Substitutions in a minibinder against a Dyella very-short-patch-repair endonuclease

The binder covers a surface of the Dyella very-short-patch-repair endonuclease made up of short strands bearing histidine, leucine and tyrosine, an adjoining arginine-rich loop, a helix and the basic N-terminal segment. All binding outcomes and structures described here are predictions, with no affinity measurements behind them.

Target sequence: MHRRRRQIDHHRLQCVQAELHLWLALQGEDAARYRFRRHHLIAGYLVDMACVPARLIVEIDDGRVQAAPSYHSARTRMLENKGYRLRRFRSEDVLLRLSRVLAEIARELGRDGPGLNGHGSDGRVPRVVSL

Starting binder, 73 residues: PTDEEVARMIAKELQAAAEAGVEIDYDVGRRAVEKKYAELGLPGFDSEFEIDEFVLKVLEGLARRLEEAAARR

Predicted structure:
Amino acid sequence: MHRRRRQIDHHRLQCVQAELHLWLALQGEDAARYRFRRHHLIAGYLVDMACVPARLIVEIDDGRVQAAPSYHSARTRMLENKGYRLRRFRSEDVLLRLSRVLAEIARELGRDGPGLNGHGSDGRVPRVVSL
Amino acid sequence: PTDEEVARMIAKELQAAAEAGVEIDYDVGRRAVEKKYAELGLPGFDSEFEIDEFVLKVLEGLARRLEEAAARR
Repeated sequence: MHRRRRQIDHHRLQCVQAELHLWLALQGEDAARYRFRRHHLIAGYLVDMACVPARLIVEIDDGRVQAAPSYHSARTRMLENKGYRLRRFRSEDVLLRLSRVLAEIARELGRDGPGLNGHGSDGRVPRVVSL
Repeated sequence: PTDEEVARMIAKELQAAAEAGVEIDYDVGRRAVEKKYAELGLPGFDSEFEIDEFVLKVLEGLARRLEEAAARR
């Protein structure tokens, strides 16, 4: 029996593709040590990707970046109360400028102390996203 | 049952697991979807894209349930 197919939004497909591209890069040989998780629940909020040891959340912007500040502020405050930092990237940037996105993630990971991101390199930013 | 009704069934079951301390991520969600569809004898999904979209829908529903439960406390 043929299942009724959803009408695919071009923008949503682009966001799914961007998420997969970034996810695969974060699973690559040098980044795998950070143990990013995808579609993980933190404090009851669903996040796109997270490095739990470094308390870093990475998300693909799904086109709702226009101001809904109270809505985003409450979620952000709760996640920050759990010690997380949130970085959002546009799907276009991930698809067209992945190396810049990975460099930014590496900078965020390097801001953590050795106890949170100490996979073999104390006090230094890993070069995992300089591929 | 409709896909929407199945998604709500799965989200409710996962809510109980999350409240019991089970860590929920994509893999847990995907297994729950596959299990429920098999249990109900429903046809599977036509592509990886379609099942991924459905798993995300389930997990979004779960997140809403957890937010509502927390707000009542």

Each design is made from, and compared with, the best variant so far, called the working design. Residues belong to the binder unless marked as the target's.

1. Y26→H, in helix 2, is predicted to boost binding greatly. The tyrosine rests against target R38 and H39 and shares a main-chain hydrogen bond with the latter. Histidine keeps these contacts, adding a main-chain bond to target R38 and a further hydrogen bond to target H39. The smaller, polar ring probably fits this loop more closely. H26 enters the working design.

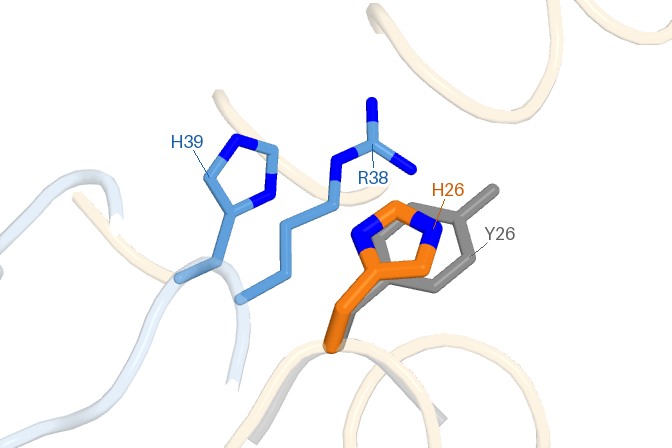
Y26→H is shown with target R38 and H39, the old side chain in gray, the new in orange and target residues in blue. In every panel, a dashed line is a polar contact in that particular model; the text follows the consensus of the predictions, so the two can differ.

2. With L59→F, in helix 3, predicted binding is reduced. Leucine contacts target L46, and phenylalanine also reaches target H39. Although other contacts appear along helix 3, I24 loses its backbone hydrogen bonds to target H40 and L41, suggesting that the bulkier ring shifts the binder away from the strand.

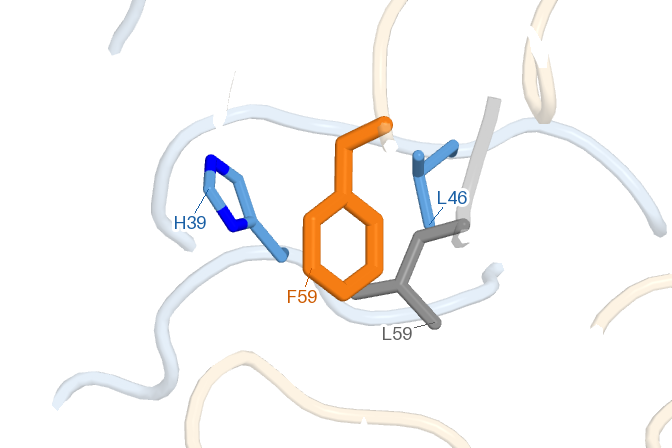
L59→F is shown with target H39 and L46.

3. D52→S, in helix 3, is predicted to impair binding. Aspartate forms a salt bridge with target R38, whereas serine only grazes target R38 and H39; D25 also loses contact with target H40. The missing charge partner for the arginine is the likely cost.

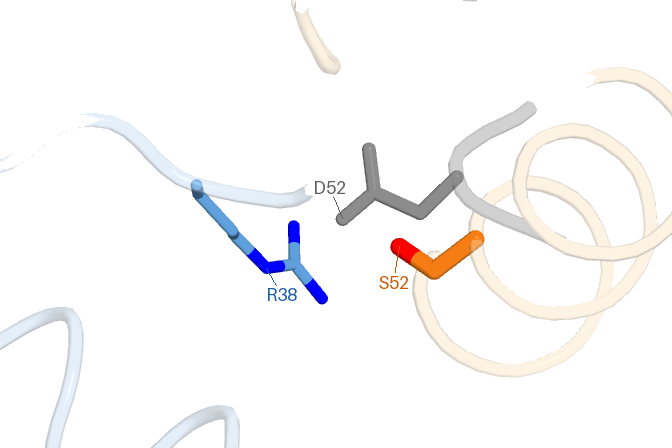
D52→S is shown beside target R38.

4. K57→E, in helix 3, is predicted to be helpful. The substitution reverses a charge, but neither side chain makes a lasting contact with the target, so the contacts do not explain the gain. E57 is carried forward.

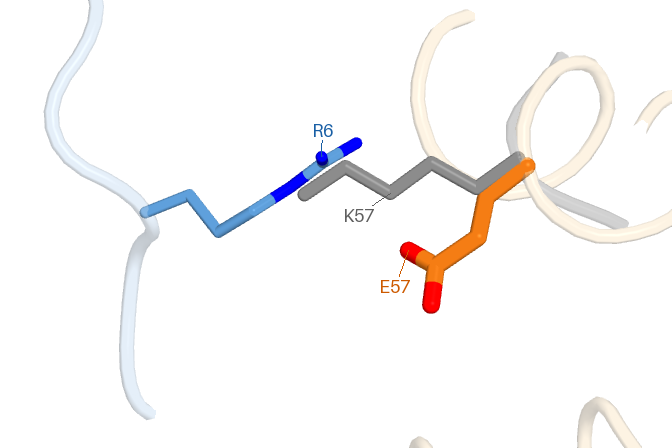
K57→E is shown with target R6.

5. E60→L, in helix 3, is predicted to diminish binding. Glutamate only brushes target L46, while leucine packs against it, and E23 gains contact with target H40. These added contacts do not account for the result, although a polar side chain may simply suit this position better.

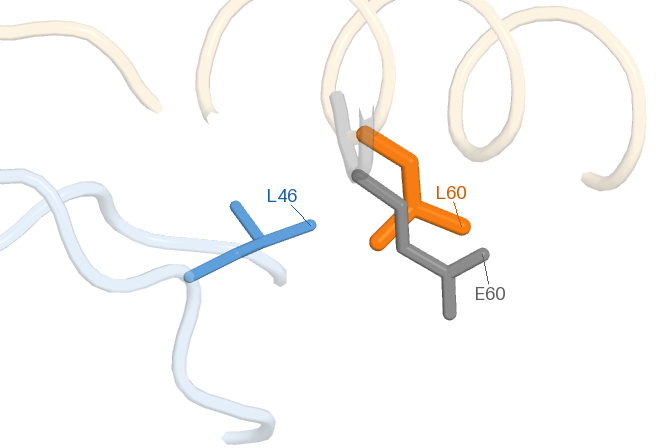
E60→L is shown beside target L46.

6. L66→Q, late in helix 3, is predicted to be harmful. Leucine lies against target L41, but glutamine makes only glancing contact with target L41 and G44. The loss of nonpolar packing appears to outweigh a new salt bridge between E60 and target R6.

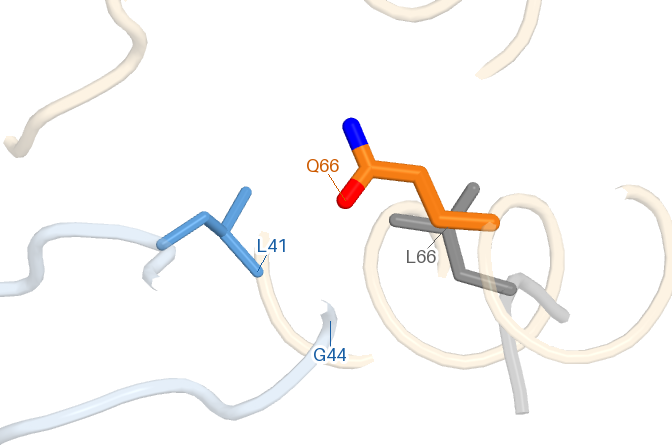
L66→Q is shown with target L41 and G44.

7. With L62→V, in helix 3, predicted binding is improved. Both side chains contact target L41. Elsewhere, E53 gains a salt bridge to target R6, while F49 parts from target L13 and L66 from target L41. The smaller residue may let the helix settle differently, though these mixed changes give no clear cause. V62 joins the working design.

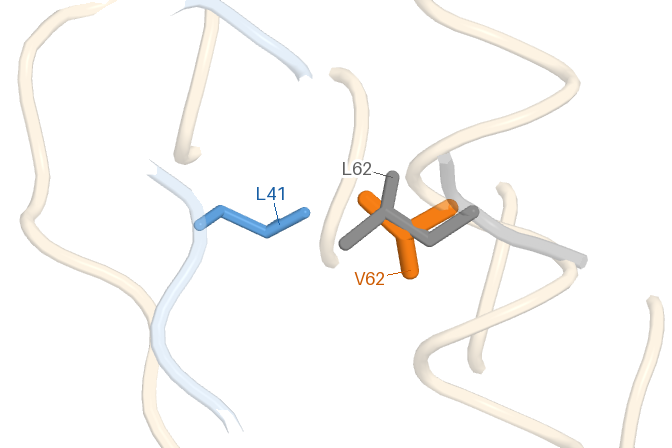
L62→V is shown beside target L41.

8. I24→F, in the loop before helix 2, is predicted to impair binding severely. Phenylalanine retains isoleucine's backbone hydrogen bonds to target H40 and L41 and its packing against the latter. D25 gains packing with target R37, but V62 loses touch with target L41. The ring plausibly crowds the nonpolar cluster around that leucine.

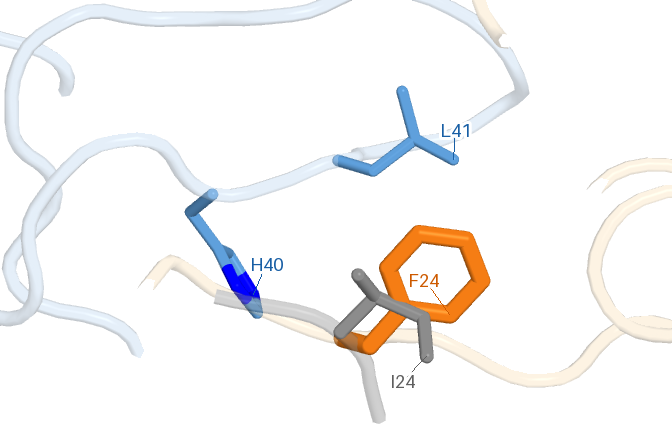
I24→F is shown with target H40 and L41.

9. With H26→S, in helix 2, predicted binding is greatly reduced. Serine preserves the main-chain bonds to target R38 and H39 and can hydrogen-bond to the arginine's backbone. However, packing against target R38 and the additional bond to target H39 disappear, as does the E53 bridge to target R6. Backbone pairing alone therefore seems a poor replacement for pairing supported by the imidazole ring.

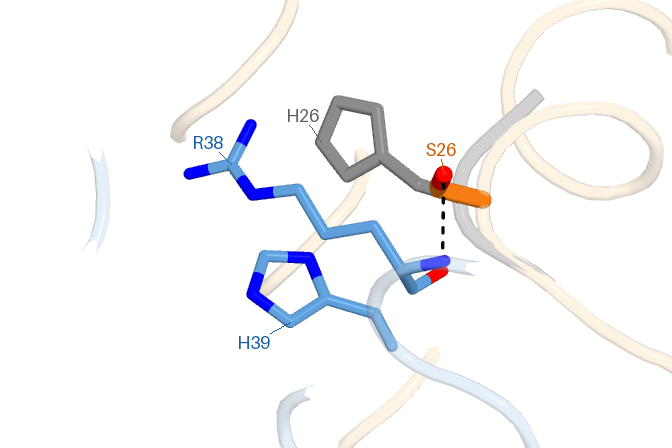
H26→S is shown with target R38 and H39.

10. L56→P, within helix 3, is predicted to diminish binding. Proline still contacts target H39, but E53 loses its salt bridges to target R6 and R12, and F49 leaves target I8. New contacts join E57 to target R6 and L59 to target H39. Proline lacks the amide hydrogen needed for helical bonding and probably distorts this stretch.

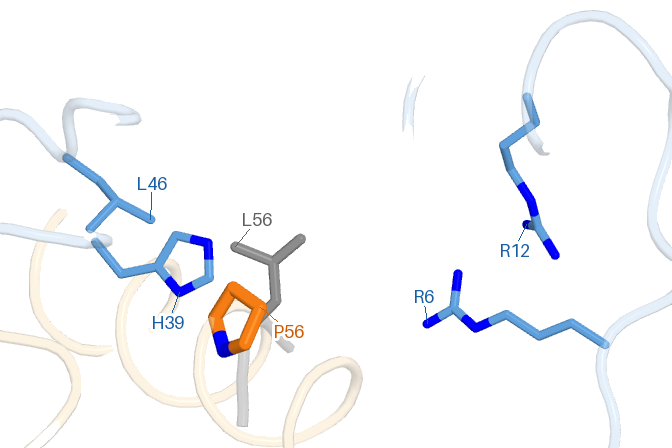
L56→P is shown with target R6, R12, H39 and L46.

11. I24→L/H26→T, spanning the entry to helix 2, is predicted to be very harmful. The original pair bonds to the target segment from R38 to L41. The variant cannot be placed reliably on the target, so its contacts are unknown, and the loss cannot be assigned to either substitution alone.

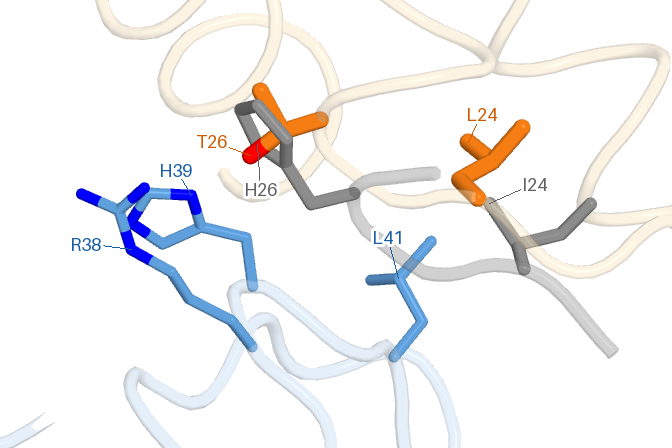
I24→L/H26→T is shown with target R38, H39 and L41.

12. E23→D/E67→R, in the loop before helix 2 and late in helix 3, is predicted to improve binding. D23 keeps the salt bridge to target R37 and adds packing against target H40. Where E67 has no stable partner, R67 lies along target G44 and Y45 and hydrogen-bonds to the glycine backbone; A63 also meets target Y45. The broader strand coverage may explain the gain, but neither substitution is tested alone. Both are carried forward.

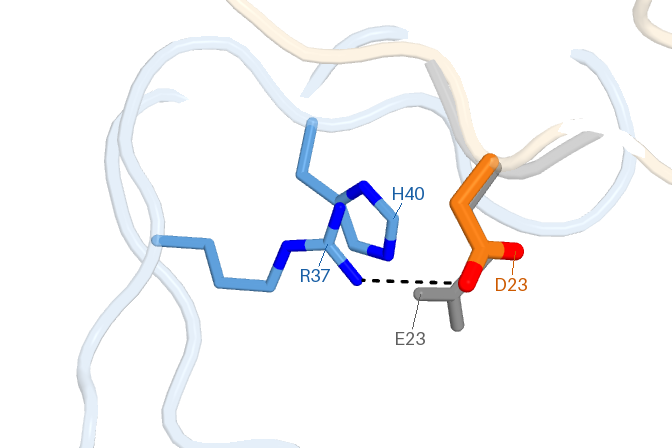
E23→D is shown with target R37 and H40.

13. With F45→M, in the loop before helix 3, predicted binding is essentially unchanged. Phenylalanine rests against target R3, whereas methionine finds no steady partner, and the D3 salt bridge to that arginine also goes. These contacts apparently contribute little. The working design keeps F45.

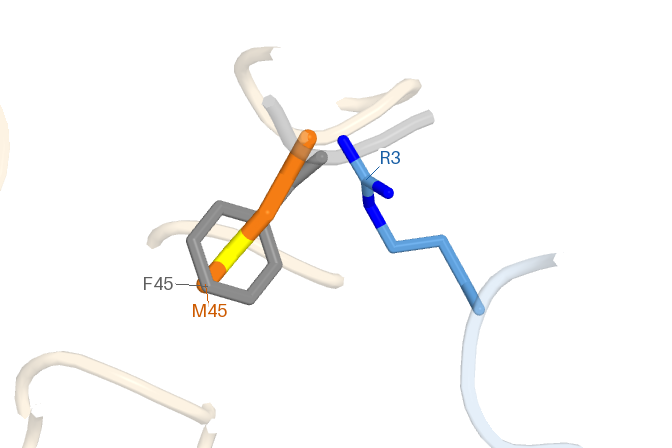
F45→M is shown with target R3.

14. E50→L/E53→I, in helix 3, is predicted to impair binding. E50 only skims target R3, while E53 forms a salt bridge with target R12; neither replacement holds a target contact. Binder P43, G44 and F45 also release target R3. Removing two acids near a basic surface is a plausible cause, although their separate effects are unresolved.

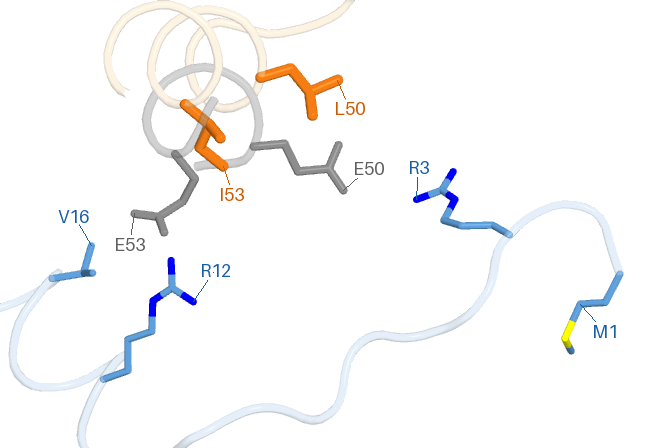
E50→L/E53→I is shown with target M1, R3, R12 and V16.

15. Y37→I, in helix 2, is predicted to be harmless, without offering a gain. Isoleucine lacks the tyrosine's packing against target R3, which also loses its bonds to binder D3, P43 and G44. This again suggests that holding that arginine matters little. Y37 stays.

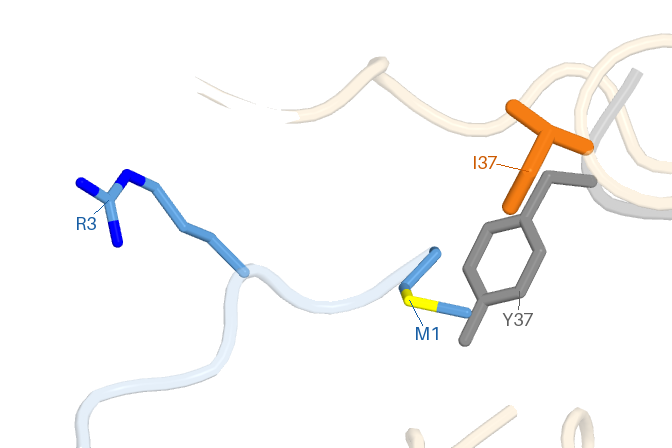
Y37→I is shown with target M1 and R3.

16. E60→N, in helix 3, leaves predicted binding about the same. In the current working design, glutamate packs against target L46, which asparagine hardly reaches. Together with design 5, this suggests that polarity here matters more than contact with the leucine. E60 is retained.

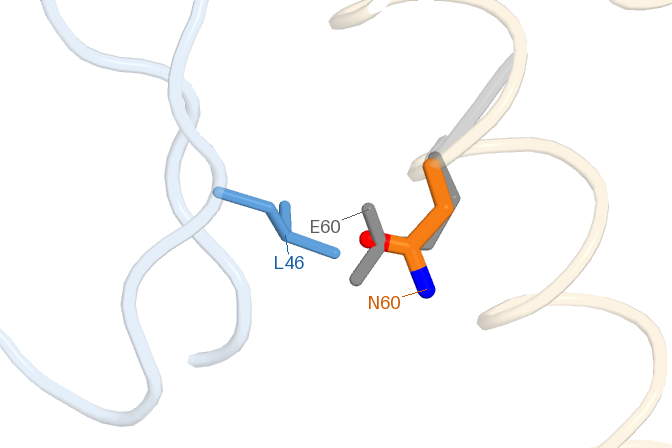
E60→N is shown beside target L46.

17. With E57→R, in helix 3, predicted binding is effectively unchanged. Glutamate has no persistent contact, while arginine brings a like charge near target R6, and binder D3, P43 and G44 lose their bonds to target R3. Because a positive residue is tolerated, charge alone is unlikely to explain design 4. E57 remains.

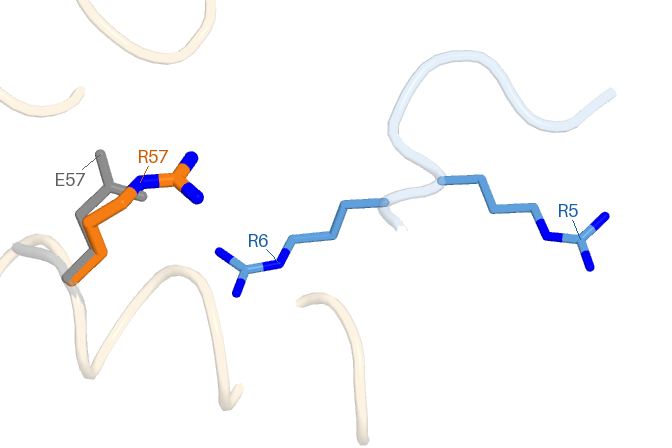
E57→R is shown with target R5 and R6.

18. G44→N, in the binder loop before helix 3, is predicted to be neutral for binding. The glycine backbone hydrogen-bonds to target R3, whereas asparagine makes only marginal contact, and E60 separates from target L46. Both contacts seem dispensable, consistent with designs 15 and 16. The substitution is not carried forward.

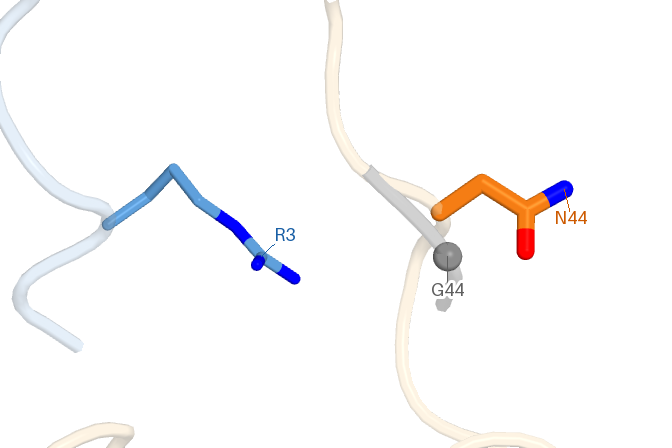
Binder G44→N is shown with target R3.

The best variant overall is design 12, which carries E23→D/Y26→H/K57→E/L62→V/E67→R. Its predicted binding is greatly improved over the start, and its interface is modelled with confidence.

Final binder: PTDEEVARMIAKELQAAAEAGVDIDHDVGRRAVEKKYAELGLPGFDSEFEIDEFVLEVLEGVARRLREAAARR

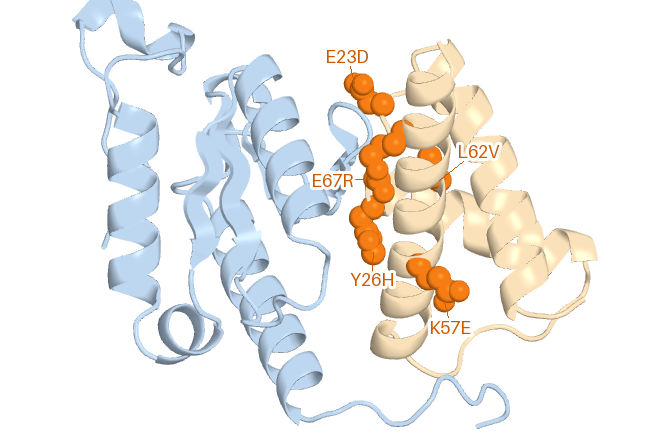
The whole final complex is shown with the target in pale blue, the binder in pale orange and side chains that differ from the start as orange spheres.

The predictions favor a binder that pairs its backbone with target R38, H39 and L41 through positions 24 and 26. Histidine is strongly preferred at 26 over tyrosine or serine, and isoleucine at 24 over phenylalanine. Around this core they favor aliphatic side chains: L56 against target H39, L59 against target L46 and V62 against target L41, with leucine preferred to glutamine at 66.

Acidic residues suit the surrounding arginines, with D23 and D25 facing target R37, D52 facing target R38 and E53 facing target R12. R67 extends the interface to target G44 and Y45, though its predicted benefit is seen only together with D23. Position 60 fares better when polar, and position 57 prefers glutamate to lysine for no evident reason. Several contacts with target R3 can be lost at little predicted cost. The changes to avoid are aromatic bulk at 24 or 59, replacement of H26, proline at 56, and removal of the acid at 52 or of the pair at 50 and 53.